# Reading an antibody interface with the bacterial Killer protein

Our target is the bacterial Killer protein: MIKSFKHKGLRKFFETGSVSGIQPGHKQKLRIRLIALDTATCIEDMNTPGWRLHSLKGDRQGLWAIDVNRNWRIVFEFKDGNAYIVDYEDYH

Our starting binder is an antibody Fv with a heavy and a light chain: VH: QVQLVQSGAEVKKPGASVKVSCKASGYTFTDYIIHWVRQAPGQGLEWMGRIDPENSATKYAPRLQDRVTMTRDTSTSTVYMELSSLRSEDTAVYYCARTELFVMAYWGQGTTVTVSS VL: DVVMTQSPLSLPVTLGQPASISCKSSQSLLYDDVVNHLNWFQQRPGQSPRRLIYWNSRRSSGVPDRFSGSGSGTDFTLKISRVEAEDVGVYYCMQNLEDPWTFGQGTRLEIK

Folding the sequences together gives this model.
Amino acid sequence: MIKSFKHKGLRKFFETGSVSGIQPGHKQKLRIRLIALDTATCIEDMNTPGWRLHSLKGDRQGLWAIDVNRNWRIVFEFKDGNAYIVDYEDYH
Amino acid sequence: QVQLVQSGAEVKKPGASVKVSCKASGYTFTDYIIHWVRQAPGQGLEWMGRIDPENSATKYAPRLQDRVTMTRDTSTSTVYMELSSLRSEDTAVYYCARTELFVMAYWGQGTTVTVSS
Amino acid sequence: DVVMTQSPLSLPVTLGQPASISCKSSQSLLYDDVVNHLNWFQQRPGQSPRRLIYWNSRRSSGVPDRFSGSGSGTDFTLKISRVEAEDVGVYYCMQNLEDPWTFGQGTRLEIK
């Protein structure tokens, strides 16, 4: 279950379907990744080919990332079947 | 409680236009996409399009794109669907519906539009 | 447009018995091998449609657990494990992968 968001536009998109706070061209990829994340019961459920699931290091240790495209990713904390502080950022 | 209350039944002649309203309550109106779906007598469901009430962004079914217009009024928390150049095939019940998790979840009561000469 | 084909179109069922409704799409609804863009709606006589199952597996709030969705890609099934009198109505599948969103023809469930 997704329990919290850091990115306001992504939260609005997930909760309402509105693309006003995200890049509209990303909507299909974001939708699929958010549904998968909300459904996930363990972190391995996010290990989809092409998403490049990996943990972040340094100041961001304890966070996971998956790719949206070559430039953008979703970042989140995952604990006990729940996702927290879900964010959406330019990775480049 | 999320509620969508639609305007009353309409009888129209071919070539006229109809404008159906859908008043939302029980949630923040501009936060959710509204879809329109119609159902001809004894027939299945047909998706007509959607509107984002925050910015009026729309997407219409291609079969209806030349004749349908969706608008909103944030001051009254109301969306509108206008269908022009009416034909007898447009006789249907018209529903508005609000999304939840990207799928229609809360439906209006329906508005019967009858097109007859 | 994605064509959605339901079978049967009419389904008489004895109370307490299971029922199954098939939905087939003209193209895969499984995006990126992860999520099926297939949803089920119920329309009771004289009522507006009601969302039953979304994303092929999630029950809407207030939907009994005797309703379930299965299948993937192009072939989907709505199952009712034990039909009750309140289940009378028409059932529609819908795809939301491609615009325009499209529905199946409907399956009318009746108690015989």

The site takes in helical target residues from Lys12 to Thr16 and from Lys27 to Thr39, with loop residues such as Gly17, Ser18 and Trp51. The heavy chain mostly faces the first stretch, and the light chain the second. Numbering is sequential along each chain, with no antibody scheme applied.

All structures and outcomes here are computed predictions, unverified by experiment. We compare each mutant with the template, meaning the best design so far.

## Light His37 to Tyr

Light His37, in CDR-L1, hydrogen-bonds to target Arg31 and rests against Ile32. Would a Tyr mutant bind more weakly than the template, or more strongly?

More weakly, the model predicts. It finds no dependable pose, so we can only infer that the longer, hydroxyl-tipped side chain fits poorly here.

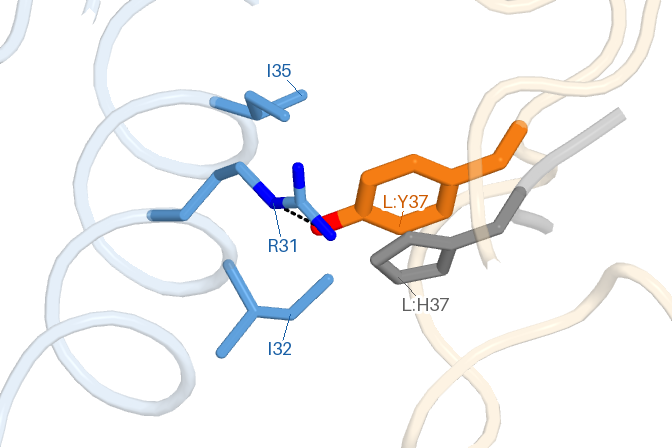
Light His37 (gray) to Tyr (orange), with target Arg31, Ile32 and Ile35 in blue. These views use one predicted model apiece and draw its polar contacts as dashes; the discussion ignores those that don't recur across predictions.

## Heavy Phe102 to Leu

Heavy Phe102, in CDR-H3, nestles among target Phe13, Phe14, Gly17, Arg31 and Ile35. Does Leu improve binding?

No, predicted binding declines, and the complex becomes uncertain. Leu is still hydrophobic, but it probably cannot bridge the two helical stretches as a broad, flat ring does.

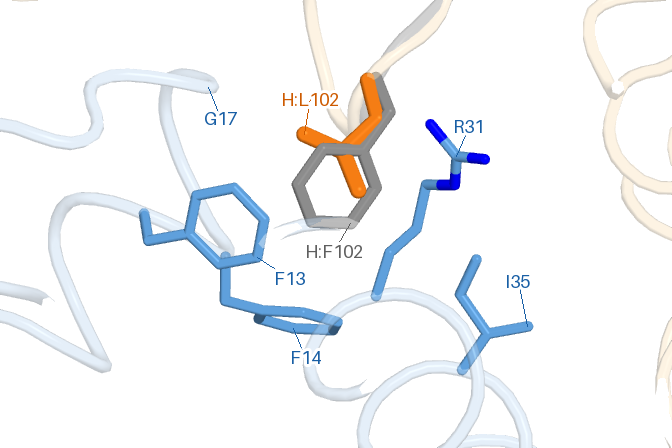
Heavy Phe102 to Leu, with target Phe13, Phe14, Gly17, Arg31 and Ile35.

## Light Trp55 to Met

Light Trp55, in CDR-L2, lies against target Arg31 and Ile35. What verdict describes the predicted effect of Met on binding?

Decline. The new contacts cannot be read reliably, but a thin, flexible chain plausibly covers less of the helix than the rigid indole.

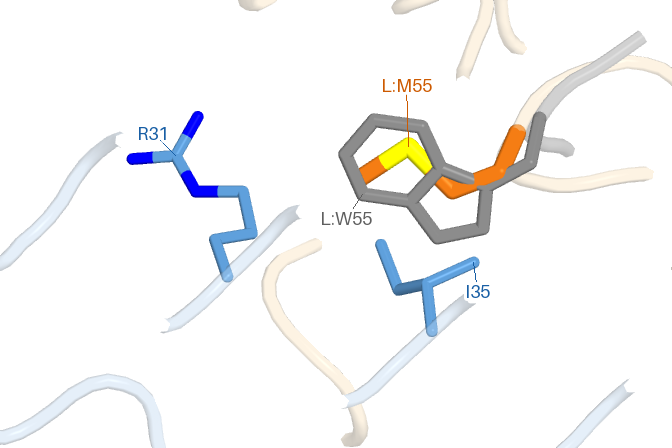
Light Trp55 to Met, with target Arg31 and Ile35.

## Light Val34 to His

Light Val34, in CDR-L1, touches target Ile32, Thr48 and Trp51. Does a His mutant retain, exceed or fall short of the template's binding?

It is predicted to fall short, with no settled placement on the target. A larger, polar ring may be awkward in this mostly nonpolar corner.

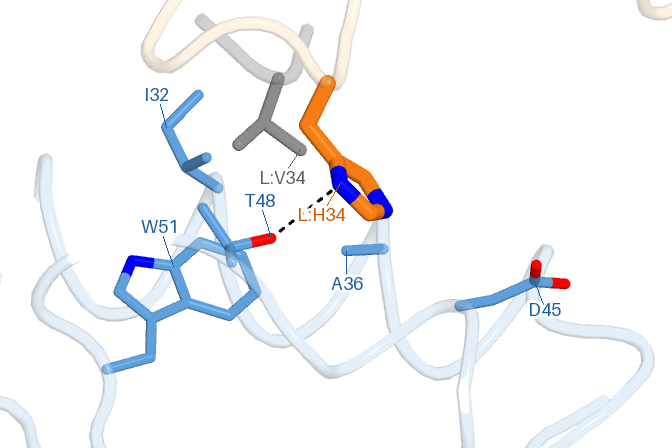
Light Val34 to His, with target Ile32, Ala36, Asp45, Thr48 and Trp51.

## Heavy Asp52 to His

Heavy Asp52, in CDR-H2, hydrogen-bonds to target Ser18. Would His make binding weaker or stronger?

Weaker, by prediction, and the model cannot place this mutant with confidence. His can form hydrogen bonds too, but its ring presumably cannot reproduce the geometry or charge of a compact carboxylate.

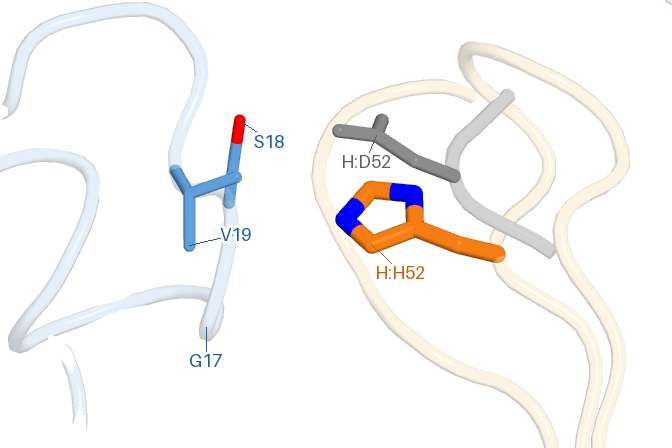
Heavy Asp52 to His, with target Gly17, Ser18 and Val19.

## Heavy Asp52 to Thr

Suppose the same Asp, the partner of target Ser18, becomes a small, polar Thr. Is binding better than in the template?

No, computed binding declines, again without a trustworthy structure. Since Thr is small, bulk alone seems an insufficient explanation, and the carboxylate itself may matter.

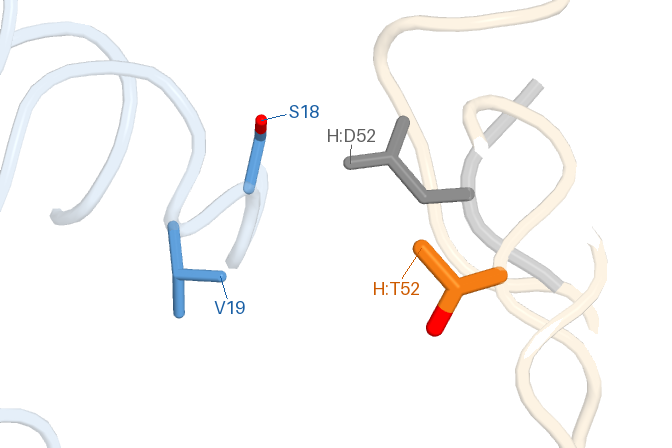
Heavy Asp52 to Thr, with target Ser18 and Val19.

## Light Tyr31 to Gln

Light Tyr31, in CDR-L1, leans on target Gln28 and Ile32. What does the model expect for binding with Gln?

Improvement. Gln keeps the contact with target Ile32 but gives up Gln28, while light Trp55 loses its contact with target Arg31. These losses do not explain the gain, though a slimmer side chain may let the loop settle more comfortably. This mutant becomes the template.

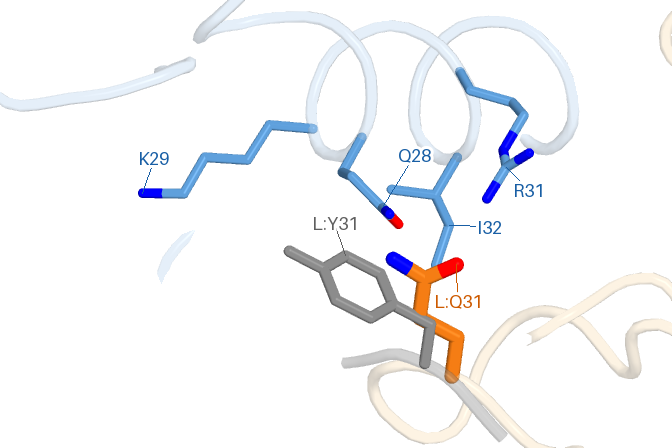
Light Tyr31 to Gln, with target Gln28, Lys29, Arg31 and Ile32.

## Light Val35 to Ile

Light Val35, also in CDR-L1, sits against target Ile32 and Ile35. With Ile in its place, does binding match, exceed or fall short of the new template's?

It falls far short in the prediction, and no credible pose emerges. The substitution adds just one carbon, which suggests very little spare room against the helix.

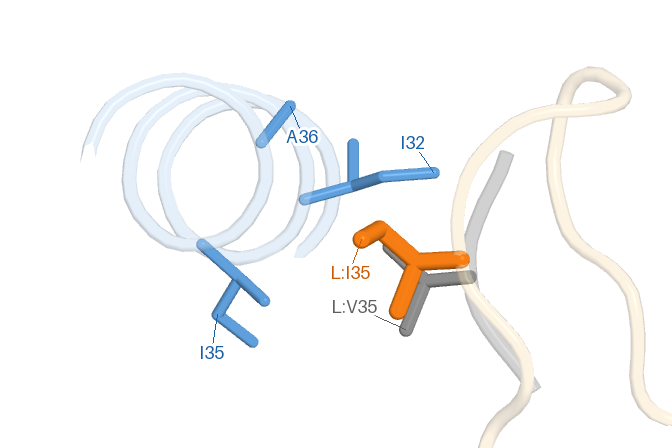
Light Val35 to Ile, with target Ile32, Ile35 and Ala36.

## Light Arg58 to Tyr

Light Arg58, in CDR-L2, forms a salt bridge with target Asp38 and touches Thr39. Would the Tyr mutant bind more weakly or more strongly?

Much more weakly, the model predicts. Its arrangement on the target is unresolved, but a neutral ring cannot supply the salt bridge, and that is the likely cost.

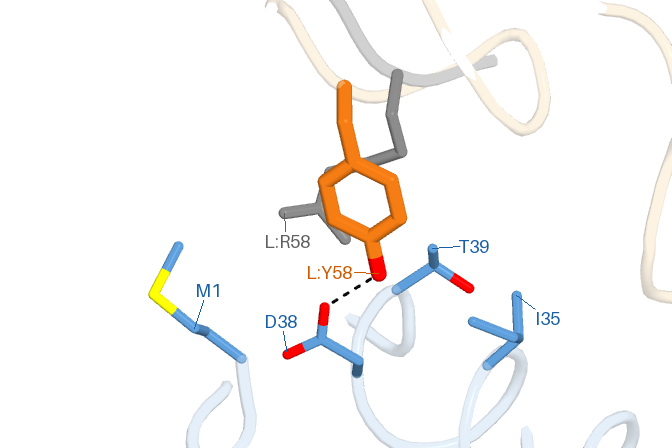
Light Arg58 to Tyr, with target Met1, Ile35, Asp38 and Thr39.

## Heavy Asp52 to Ala

In the present template, heavy Asp52 only grazes target Ser18. Does trimming it to Ala improve binding?

No, predicted binding declines, leaving no reliable pose. So faint a contact hardly explains the loss. With His, Thr and Ala all disfavored, we might infer that Asp helps through its charge or by shaping its own loop.

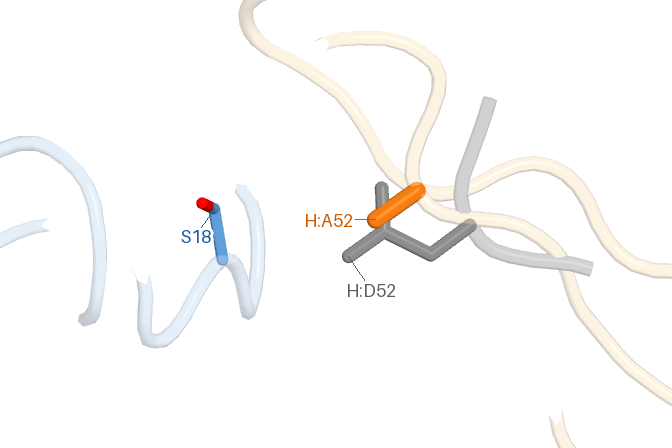
Heavy Asp52 to Ala, with target Ser18.

## Heavy Phe102 to Trp

Heavy Phe102 still meets target Phe13, Phe14, Gly17, Arg31 and Ile35. Does Trp retain the template's binding, exceed it or fall short?

It is computed to fall far short, and its contacts are too uncertain to describe. Taken with Leu, this suggests a pocket sized for a phenyl ring, which Leu underfills and Trp crowds.

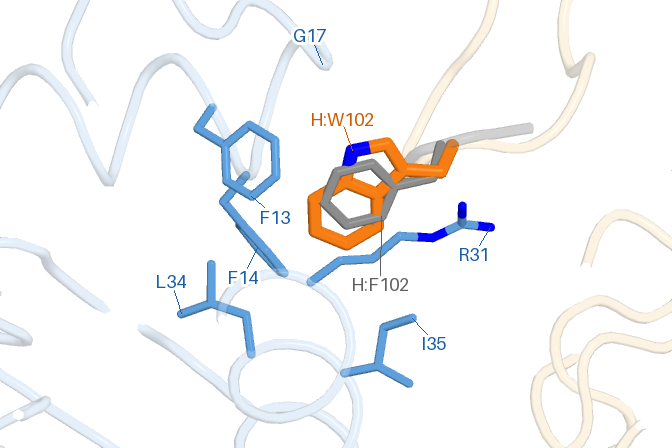
Heavy Phe102 to Trp, with target Phe13, Phe14, Gly17, Arg31, Leu34 and Ile35.

## Heavy Leu101 to His

Next door in CDR-H3, heavy Leu101 contacts target Phe14. Which word sums up the predicted change in binding with His?

Improvement. His still meets target Phe14, adds contact with Glu15, and forms a backbone-to-backbone hydrogen bond with that residue. Light Val35 also reaches target Ala36. Because the new bond uses main-chain atoms, the side chain probably helps by seating the loop differently. We carry this substitution forward.

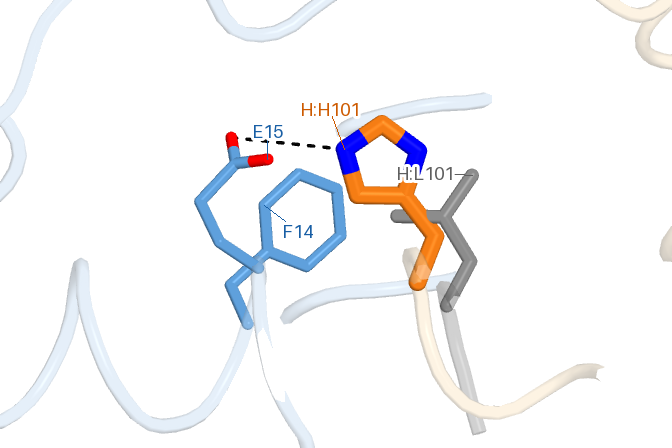
Heavy Leu101 to His, with target Phe14 and Glu15.

## Light His37 to Phe

We return to light His37, which hydrogen-bonds to target Arg31. Would Phe weaken binding or strengthen it?

Strengthen it greatly, according to the model. Phe gives up the hydrogen bond and lies against target Arg31, Ile32 and Ile35. Light Asp32 regains a salt bridge with target Arg33 and a hydrogen bond to Trp51, both seen in the starting design. Light Arg58 adds a hydrogen bond to the backbone of target Asp38, while light Val34 loses contact with target Ala36.

Nonpolar packing apparently suits this spot better than a polar group. Tyr differs from Phe only by a hydroxyl, which may be costly to bury, although we saw Tyr on an earlier template. The Phe mutant is our new template.

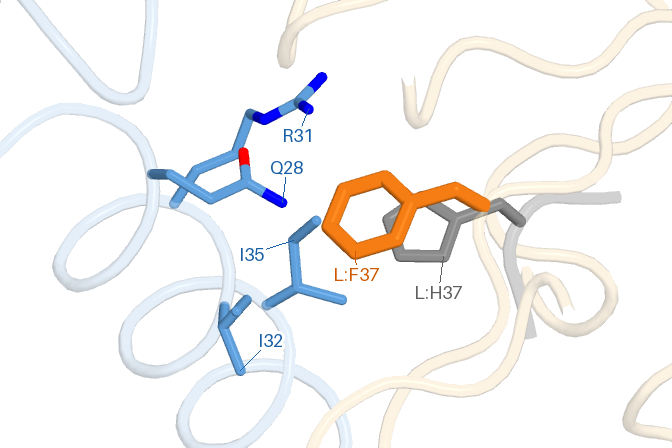
Light His37 to Phe, with target Gln28, Arg31, Ile32 and Ile35.

## Heavy Thr99 to Glu

Heavy Thr99, in CDR-H3, now only brushes target Glu15 and Thr16. Does Glu improve binding?

Yes, predicted binding improves. Yet the new side chain makes only glancing contact with target Glu15, Thr16 and Gly17, so the contacts offer no clear reason. The substitution joins the template.

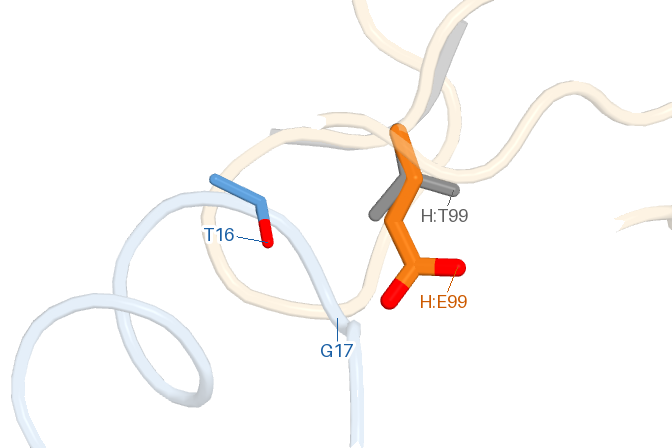
Heavy Thr99 to Glu, with target Thr16 and Gly17.

## Light Phe37 to Leu

Light Phe37 covers target Arg31, Ile32 and Ile35. What change in binding is predicted for Leu?

None. The two come out roughly equal, although Leu contacts only target Ile32 and light Asp32 loses its hydrogen bond to target Trp51. Hydrophobic character therefore seems more important here than aromaticity. The template keeps Phe.

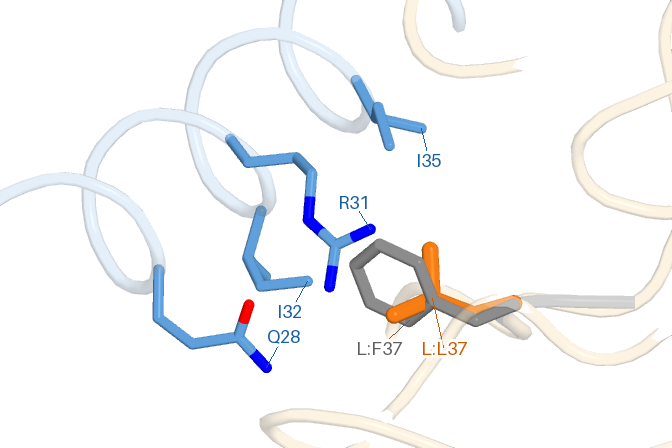
Light Phe37 to Leu, with target Gln28, Arg31, Ile32 and Ile35.

## What does this target want from a binder?

The best design overall carries light Tyr31 to Gln, light His37 to Phe, heavy Leu101 to His and heavy Thr99 to Glu. It is predicted to bind far better than the start, and its interface is modelled with confidence.

Its sequence is: VH: QVQLVQSGAEVKKPGASVKVSCKASGYTFTDYIIHWVRQAPGQGLEWMGRIDPENSATKYAPRLQDRVTMTRDTSTSTVYMELSSLRSEDTAVYYCAREEHFVMAYWGQGTTVTVSS VL: DVVMTQSPLSLPVTLGQPASISCKSSQSLLQDDVVNFLNWFQQRPGQSPRRLIYWNSRRSSGVPDRFSGSGSGTDFTLKISRVEAEDVGVYYCMQNLEDPWTFGQGTRLEIK

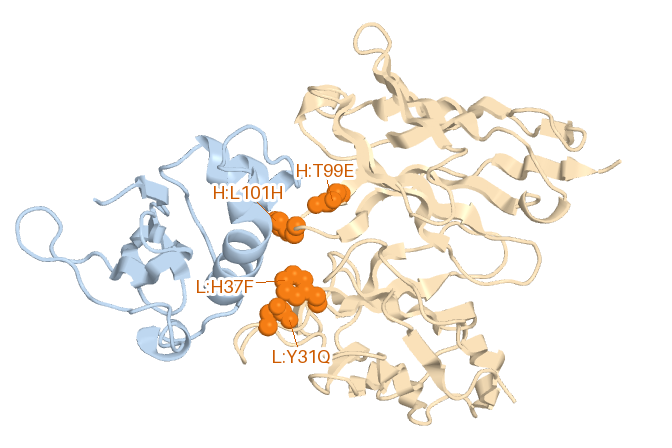
The final complex, with the target pale blue, the binder pale orange and the side chains that differ from the start as orange spheres.

The predictions favor a closely fitted hydrophobic center over target Phe13, Phe14, Ile32 and Ile35, alongside Arg31. That means Phe at heavy 102, Trp at light 55, compact Val at light 34 and 35, and a nonpolar Phe or Leu at light 37.

Around that center, they favor polar partners: Arg at light 58 for target Asp38, and Asp at heavy 52 near target Ser18. The final model also pairs light Asp32 with target Arg33, and heavy Asp31 and Glu54 with target Lys12, though no mutant tests those pairs. His is preferred at heavy 101, where the backbone meets target Glu15. Gln at light 31 and Glu at heavy 99 are preferred too, for less evident reasons.

The predictions argue against adding bulk at heavy 102 or light 34 and 35, trading the rings at heavy 102 and light 55 for slimmer chains, placing His or Tyr at light 37, and removing the charged side chains at light 58 and heavy 52.